# Substitutions in a nanobody against a MaoC-like domain-containing protein

The target was a MaoC-like domain-containing protein from Colwelliaceae.

Target sequence: MSDVISESALKSAKTEKNQKIYWDELKEGEQFSYGHYQVSEHENIDFAKRYDPMEFHVDPEKAKLSPIGALCASGIHTLGIMQRLTFDNIYTNWHIVAGRELRKCQFRLPVFVDDCLTVNMTIAKLSVDTRSDRGNAELTFDVKNAKGKTVLEVEGEIVLQRFPSI

Starting nanobody (VHH), numbered sequentially along the chain: EVQLVESGGGLVQPGGSLTLSCAASGSTFIPSFMAWYRQAPGKKRELVAGILDDGRTRYADSVKGRFTISRDNAKNSVYLQMNSLRAEDTAVYYCAVRVSLESPELHWGQGTLVTVSS

All structures and binding effects described here were computed rather than measured and, however plausible, remain predictions.

Mutant 1. The substitution R56Y replaced an arginine in the binder's CDR2 that only grazed target Asp24 and Leu26. The change was predicted to be tolerated, ranking about level with the starting design, which remained the running best. Tyr56 made no lasting contact with the target. Position 56 probably lay too near the edge of the interface for an exchange of positive charge for an aromatic ring to matter.

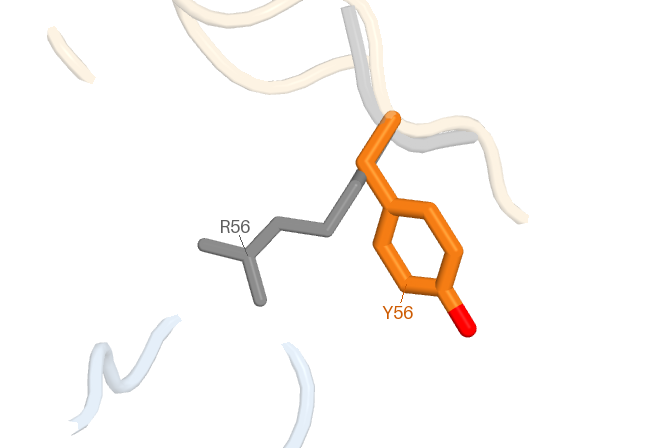
R56Y, with the old binder laid onto the new pose, the old side chain gray and the new one orange; target residues are blue in the close-ups, but none is near enough to be drawn here. In every panel, a dashed line is a polar contact in that particular model; a bond that most other predictions lack is treated as absent in the text.

Mutant 2. L52H put histidine in place of a CDR2 leucine that rested against target Asp24 and Glu25. The mutant ranked worse than the starting design and was set aside. It could not be placed reliably on the target, so its contacts were unknown. Even acidic residues offer nonpolar carbon atoms for packing, and leucine may have fitted these better than a flat, polar imidazole ring.

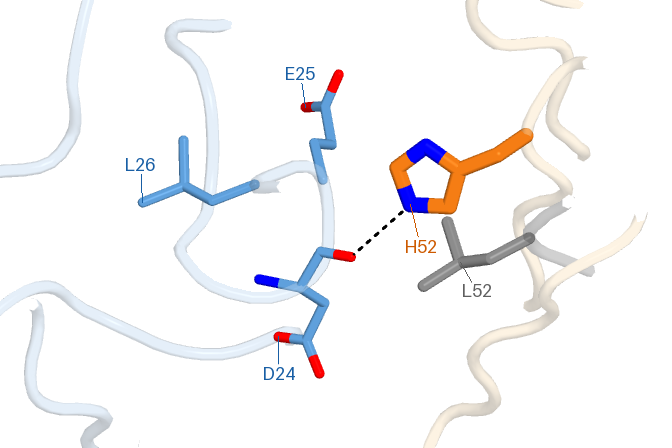
L52H, shown with target Asp24, Glu25 and Leu26.

Mutant 3. R98Q altered a CDR3 arginine that formed a salt bridge with target Glu25, hydrogen-bonded to the backbone of Gln19 and lay against Ile21. The calculation strongly disfavored it relative to the starting design, and Arg98 was kept. No dependable binding geometry emerged. Glutamine can donate hydrogen bonds, but it is shorter and neutral, so it presumably could not replace a side chain that reached both a backbone and a carboxylate.

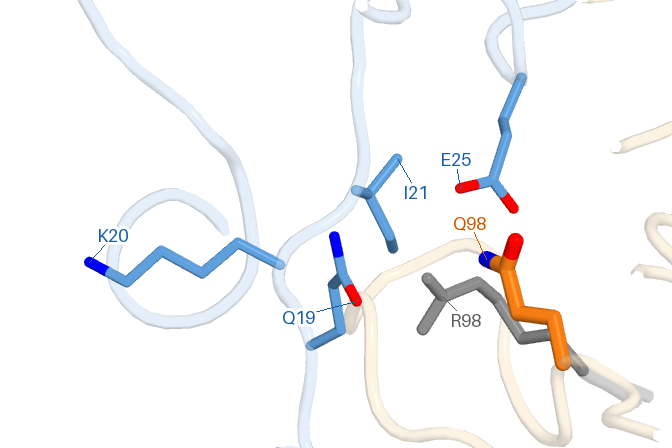
R98Q, laid onto the earlier design's pose, with target Gln19, Lys20, Ile21 and Glu25.

Mutant 4. L101N changed a CDR3 leucine that nestled among target Ile21, Glu25, Leu26, Glu30 and Phe32. This substitution was expected to reduce affinity, and the starting design stayed the running best. The modelled complex was too uncertain to assign contacts. Asparagine resembles leucine in shape, which suggested that the cost came from bringing a polar amide into a largely hydrophobic patch.

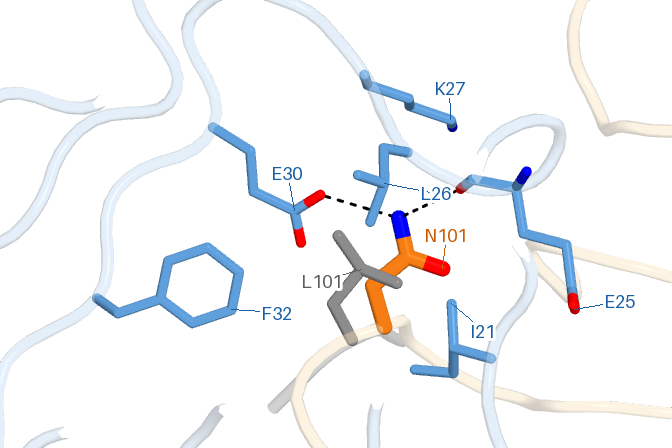
L101N, shown with target Ile21, Glu25, Leu26, Lys27, Glu30 and Phe32.

Mutant 5. R98M substituted methionine for the CDR3 arginine that engaged target Gln19, Ile21 and Glu25. By the score it was inferior to the starting design, and it was not retained. Its position on the target was unresolved. The penalty was milder than with glutamine, perhaps because a long nonpolar chain could still pack against Ile21, but methionine has neither the charge nor the hydrogen-bond donors of a guanidinium group.

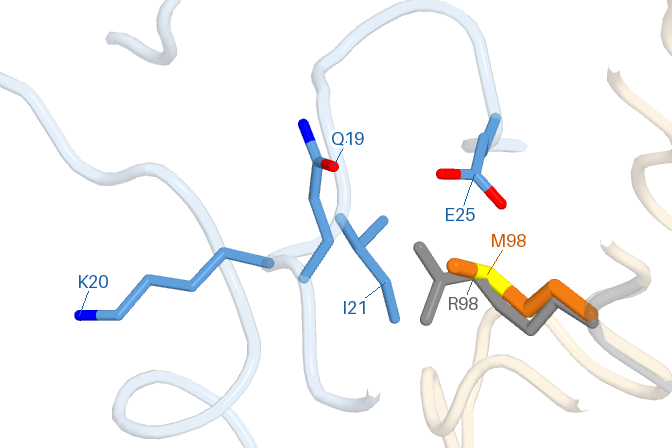
R98M, laid onto the earlier design's pose, with target Gln19, Lys20, Ile21 and Glu25.

Mutant 6. P104T replaced a CDR3 proline that touched target Asn93. The mutant ranked better than the starting design and became the running best. Thr104 packed against target Asn18 and Asn93 and formed main-chain hydrogen bonds with the backbone of Asn18 and Gln19. The binder also shifted: its Leu106 paired with the backbone of target Glu16, its His107 hydrogen-bonded to Thr15, and its Glu46 met Ile166. Binder Tyr37 and Arg58 lost their packing against target Gln19 and Phe163, respectively, while binder Glu102 moved away from the like charge of target Glu30. Proline lacks an amide hydrogen and restricts the main chain, so its removal probably let CDR3 pair with this stretch of target backbone.

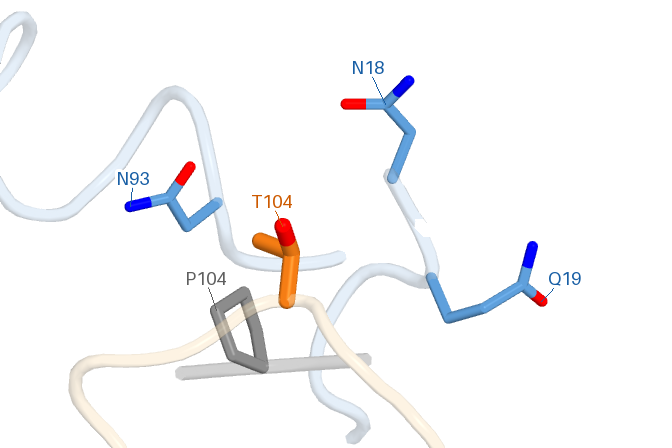
P104T, with the old binder laid onto the new pose, beside target Asn18, Gln19 and Asn93.

Mutant 7. E102R, made on the P104T design, reversed the charge of a CDR3 residue lying against target Phe32. It was favored by the calculation, and the running best now carried both P104T and E102R. Arg102 also lay against Phe32, so the contacts did not explain the gain. A positive side chain may simply have suited a surface that included target Glu25 and Glu30, although no new salt bridge appeared.

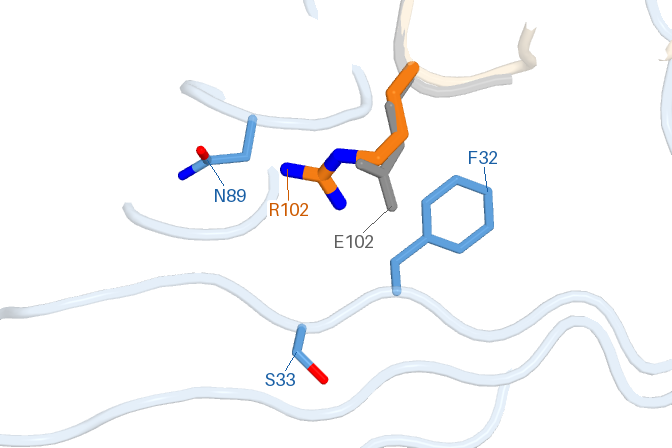
E102R, shown with target Phe32, Ser33 and Asn89.

Mutant 8. D53Q exchanged a CDR2 aspartate, salt-bridged to target Lys27, for a neutral amide. The substitution was predicted to be damaging and was not carried forward. Gln53 only brushed Lys27, and the binder moved. Its Arg45 gained packing against target Ala13, and its Leu52 against Asp24 and Phe163, while binder Leu4, Arg58 and Leu47 lost packing at those sites. The rearrangement apparently did not make up for the missing ion pair.

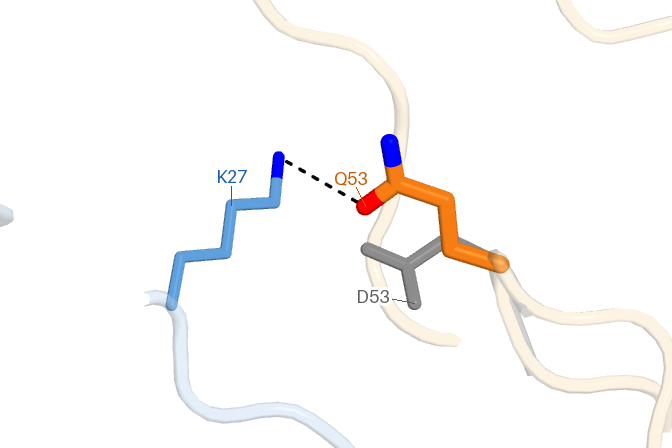
D53Q, with the old binder laid onto the new pose, beside target Lys27.

Mutant 9. F33S placed serine at a CDR1 position where phenylalanine contacted target Glu25 and Phe163. It ranked worse than the running best, so Phe33 stayed. Ser33 scarcely reached Glu25. Binder Arg98 also lost its packing against Glu25, and binder Leu101 against target Leu26 and Phe32, although binder Val2, Arg56 and Arg58 picked up contacts elsewhere. The aromatic ring probably both filled space at the interface and helped to seat CDR3.

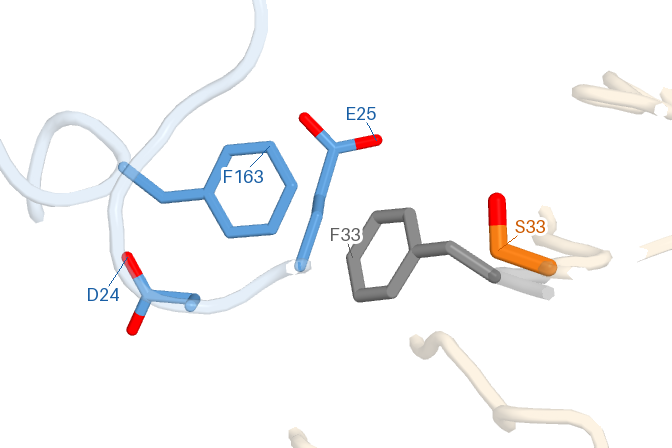
F33S, shown with target Asp24, Glu25 and Phe163.

Mutant 10. D53L introduced leucine in place of the CDR2 aspartate paired with target Lys27. This mutant was expected to reduce affinity greatly, leaving the running best unchanged. Leu53 made only glancing contact with Lys27. In the shifted complex, binder Arg56 formed a salt bridge with target Asp24 but approached the like charge of target Arg162, and binder Thr104 lost its main-chain bond to Asn18. A hydrocarbon cannot balance the charge of lysine, and the disturbance seemed to spread as far as CDR3.

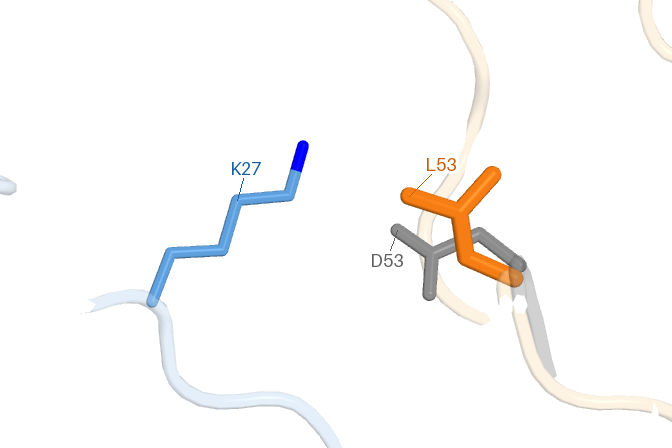
D53L, with the old binder laid onto the new pose, beside target Lys27.

Mutant 11. R98Y replaced the CDR3 arginine, which in the running best hydrogen-bonded to the backbone of target Gln19 and Lys20, packed against Ile21 and Glu25, and formed a salt bridge with Glu25. The result was far inferior by the score and was discarded. No trustworthy placement was obtained. Tyrosine offers bulk and a hydroxyl, but its rigid, uncharged ring was unlikely to reproduce this network.

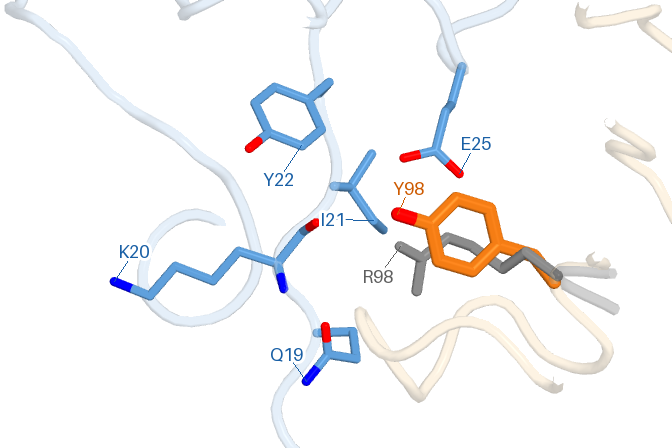
R98Y, laid onto the earlier design's pose, with target Gln19, Lys20, Ile21, Tyr22 and Glu25.

Mutant 12. L101I moved the branch point of the CDR3 side chain that sat among target Ile21, Glu25, Leu26, Glu30 and Phe32. It ranked about the same as the running best, which kept Leu101. Of those neighbors Ile101 retained only Glu25 and Phe32. Elsewhere, binder Glu1, Val2 and Arg56 gained hydrogen bonds to target Ser12, Ala13 and Leu26, respectively, and binder Gln110 left target Lys11. Together with L101N, this suggested that hydrophobic character mattered more than exact shape, though the new bonds may have offset some lost packing.

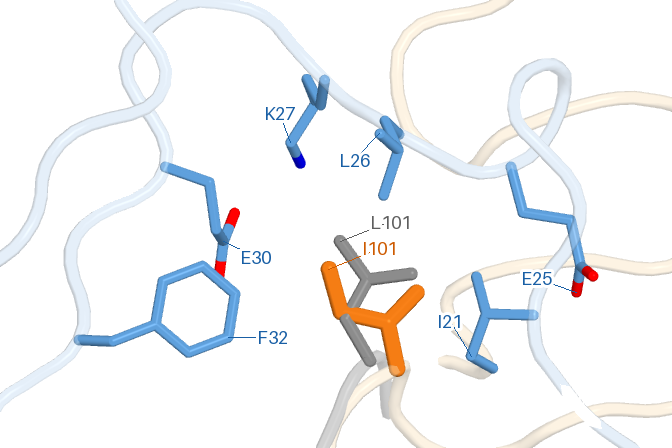
L101I, shown with target Ile21, Glu25, Leu26, Lys27, Glu30 and Phe32.

Mutant 13. R98N put asparagine where the CDR3 arginine linked target Glu25 with the backbone of Gln19 and Lys20. It was predicted to be severely damaging, and the running best stood. The contacts again could not be established. With glutamine, methionine, tyrosine and asparagine all ranking below arginine, the likeliest reading was that this site called for length, positive charge and hydrogen-bond donors together.

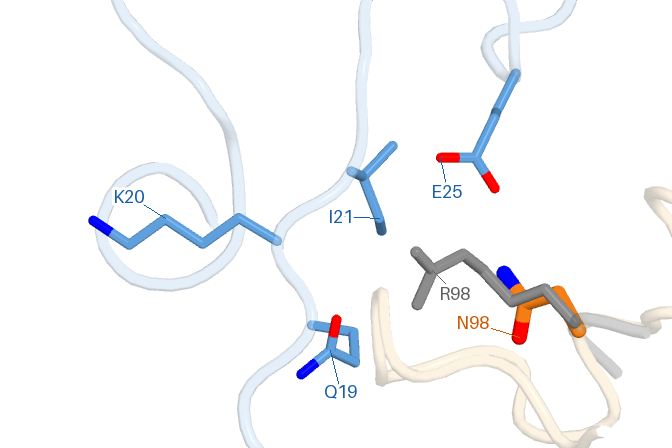
R98N, laid onto the earlier design's pose, with target Gln19, Lys20, Ile21 and Glu25.

Mutant 14. D53P substituted proline for the CDR2 aspartate that formed an ion pair with target Lys27. The mutant ranked far worse than the running best and was dropped. Pro53 had no persistent contact with the target, and the binder changed position. Its Leu101 and Arg102 gained hydrogen bonds to target Trp94 and Ser33, but Leu101 left target Leu26 and Thr104 lost its main-chain bond to Asn18. Every replacement for Asp53 removed the salt bridge, the probable common cost, and proline may also have distorted the loop.

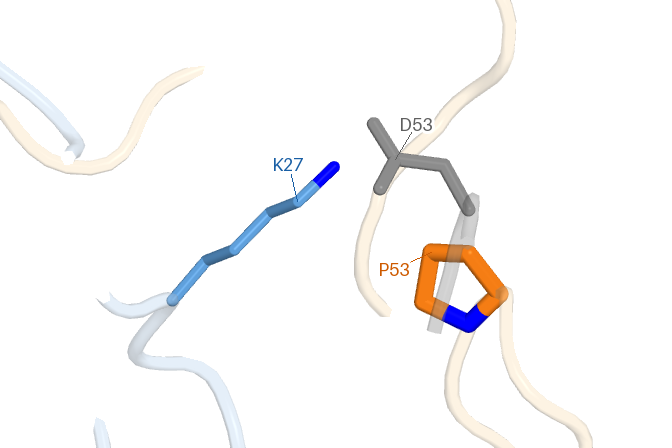
D53P, shown with target Lys27.

Mutant 15. T104I changed the CDR3 threonine that paired with the backbone of target Asn18 and Gln19 and packed against Asn18 and Asn93. The calculation disfavored it, and Thr104 was retained. Ile104 kept all these contacts, and the only other change separated binder Arg58 from the like charge of target Arg162, so the contacts left the result unexplained. The smaller, polar threonine may have been better suited to a place between asparagines.

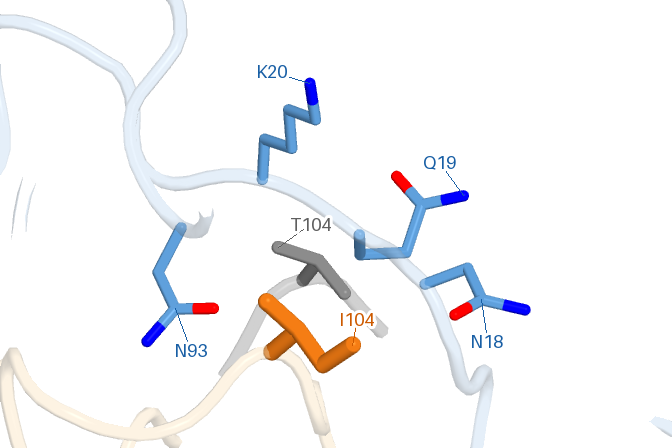
T104I, shown with target Asn18, Gln19, Lys20 and Asn93.

Mutant 16. R56Q neutralized the CDR2 arginine, which by now skimmed target Leu26, Lys27 and Glu28. Affinity was expected to be essentially unchanged, and the substitution was not adopted. Gln56 lay just within reach of Lys27. Binder Arg58 traded its salt bridge with target Asp24 for a hydrogen bond to that residue's backbone and drew away from target Arg162. As with R56Y, position 56 appeared to contribute little.

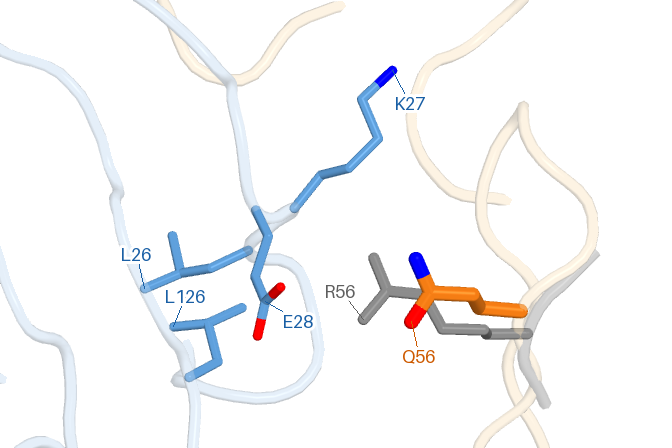
R56Q, shown with target Leu26, Lys27, Glu28 and Leu126.

Mutant 17. H107Q replaced a CDR3 histidine that both packed against and hydrogen-bonded to target Thr15. The mutant was inferior to the running best by the score, so His107 remained. Gln107 made the same kinds of contact, which gave no clear account of the difference. Possibly the rigid ring held the interaction at a lower cost in conformational freedom than the flexible glutamine.

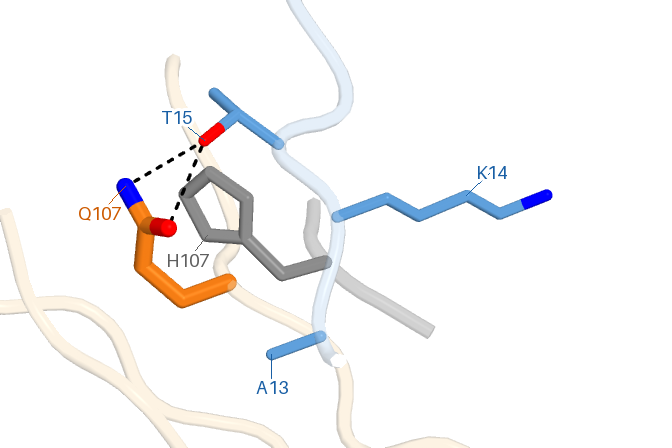
H107Q, shown with target Ala13, Lys14 and Thr15.

Mutant 18. S32K placed lysine at a CDR1 position where serine had no stable contact with the target. It was predicted to be highly advantageous and became the running best. Lys32 packed against target Glu30 and formed a salt bridge with it. The backbone of binder Leu101 gained a hydrogen bond to target Trp94, and binder Arg102 bonded to the backbone of Ser33. Binder Arg58 exchanged its salt bridge with target Asp24 for a bond to the backbone and moved away from Arg162, while binder Arg98 lost packing against Glu25 but kept its salt bridge. Similar secondary changes had occurred in mutants that ranked no better, so the new ion pair was the likeliest source of the gain.

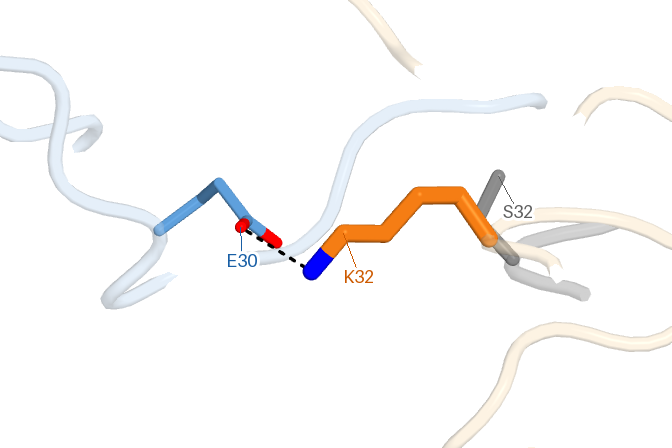
S32K, shown with target Glu30.

The best design overall combined S32K, E102R and P104T. It ranked far better than the starting design, and its interface was predicted with confidence.

Final sequence: EVQLVESGGGLVQPGGSLTLSCAASGSTFIPKFMAWYRQAPGKKRELVAGILDDGRTRYADSVKGRFTISRDNAKNSVYLQMNSLRAEDTAVYYCAVRVSLRSTELHWGQGTLVTVSS

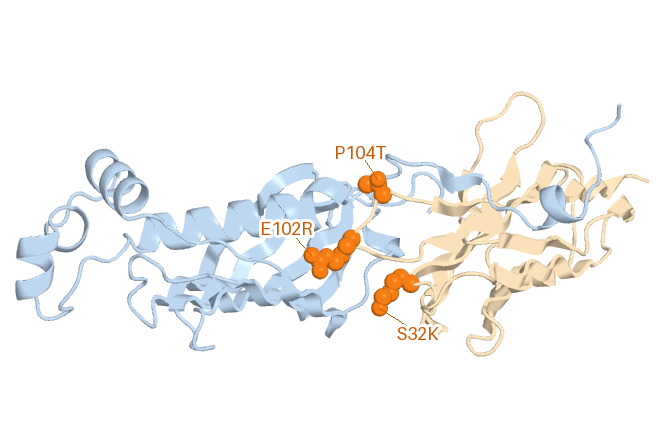
The whole final complex, with the target pale blue, the binder pale orange and the side chains changed by S32K, E102R and P104T as orange spheres.

The predictions favored a binder that matched the target's charges site by site: Arg98 against target Glu25 and the backbone of Gln19 and Lys20, Asp53 against target Lys27, and Lys32 against target Glu30. Arginine was also preferred to glutamate at binder position 102, beside target Phe32. For packing, they favored the aromatic ring of binder Phe33 against target Glu25 and Phe163, leucine at position 52, and leucine or isoleucine at position 101 in the patch around target Phe32. Along target residues 14 to 19, they favored backbone pairing with the end of CDR3, with threonine at binder position 104 and histidine at 107. Binder position 56 tolerated both substitutions tried. The choices to avoid, by these predictions, were neutral residues at 53 or 98, polar replacements at 33, 52 or 101, proline or isoleucine at 104, and glutamine at 107.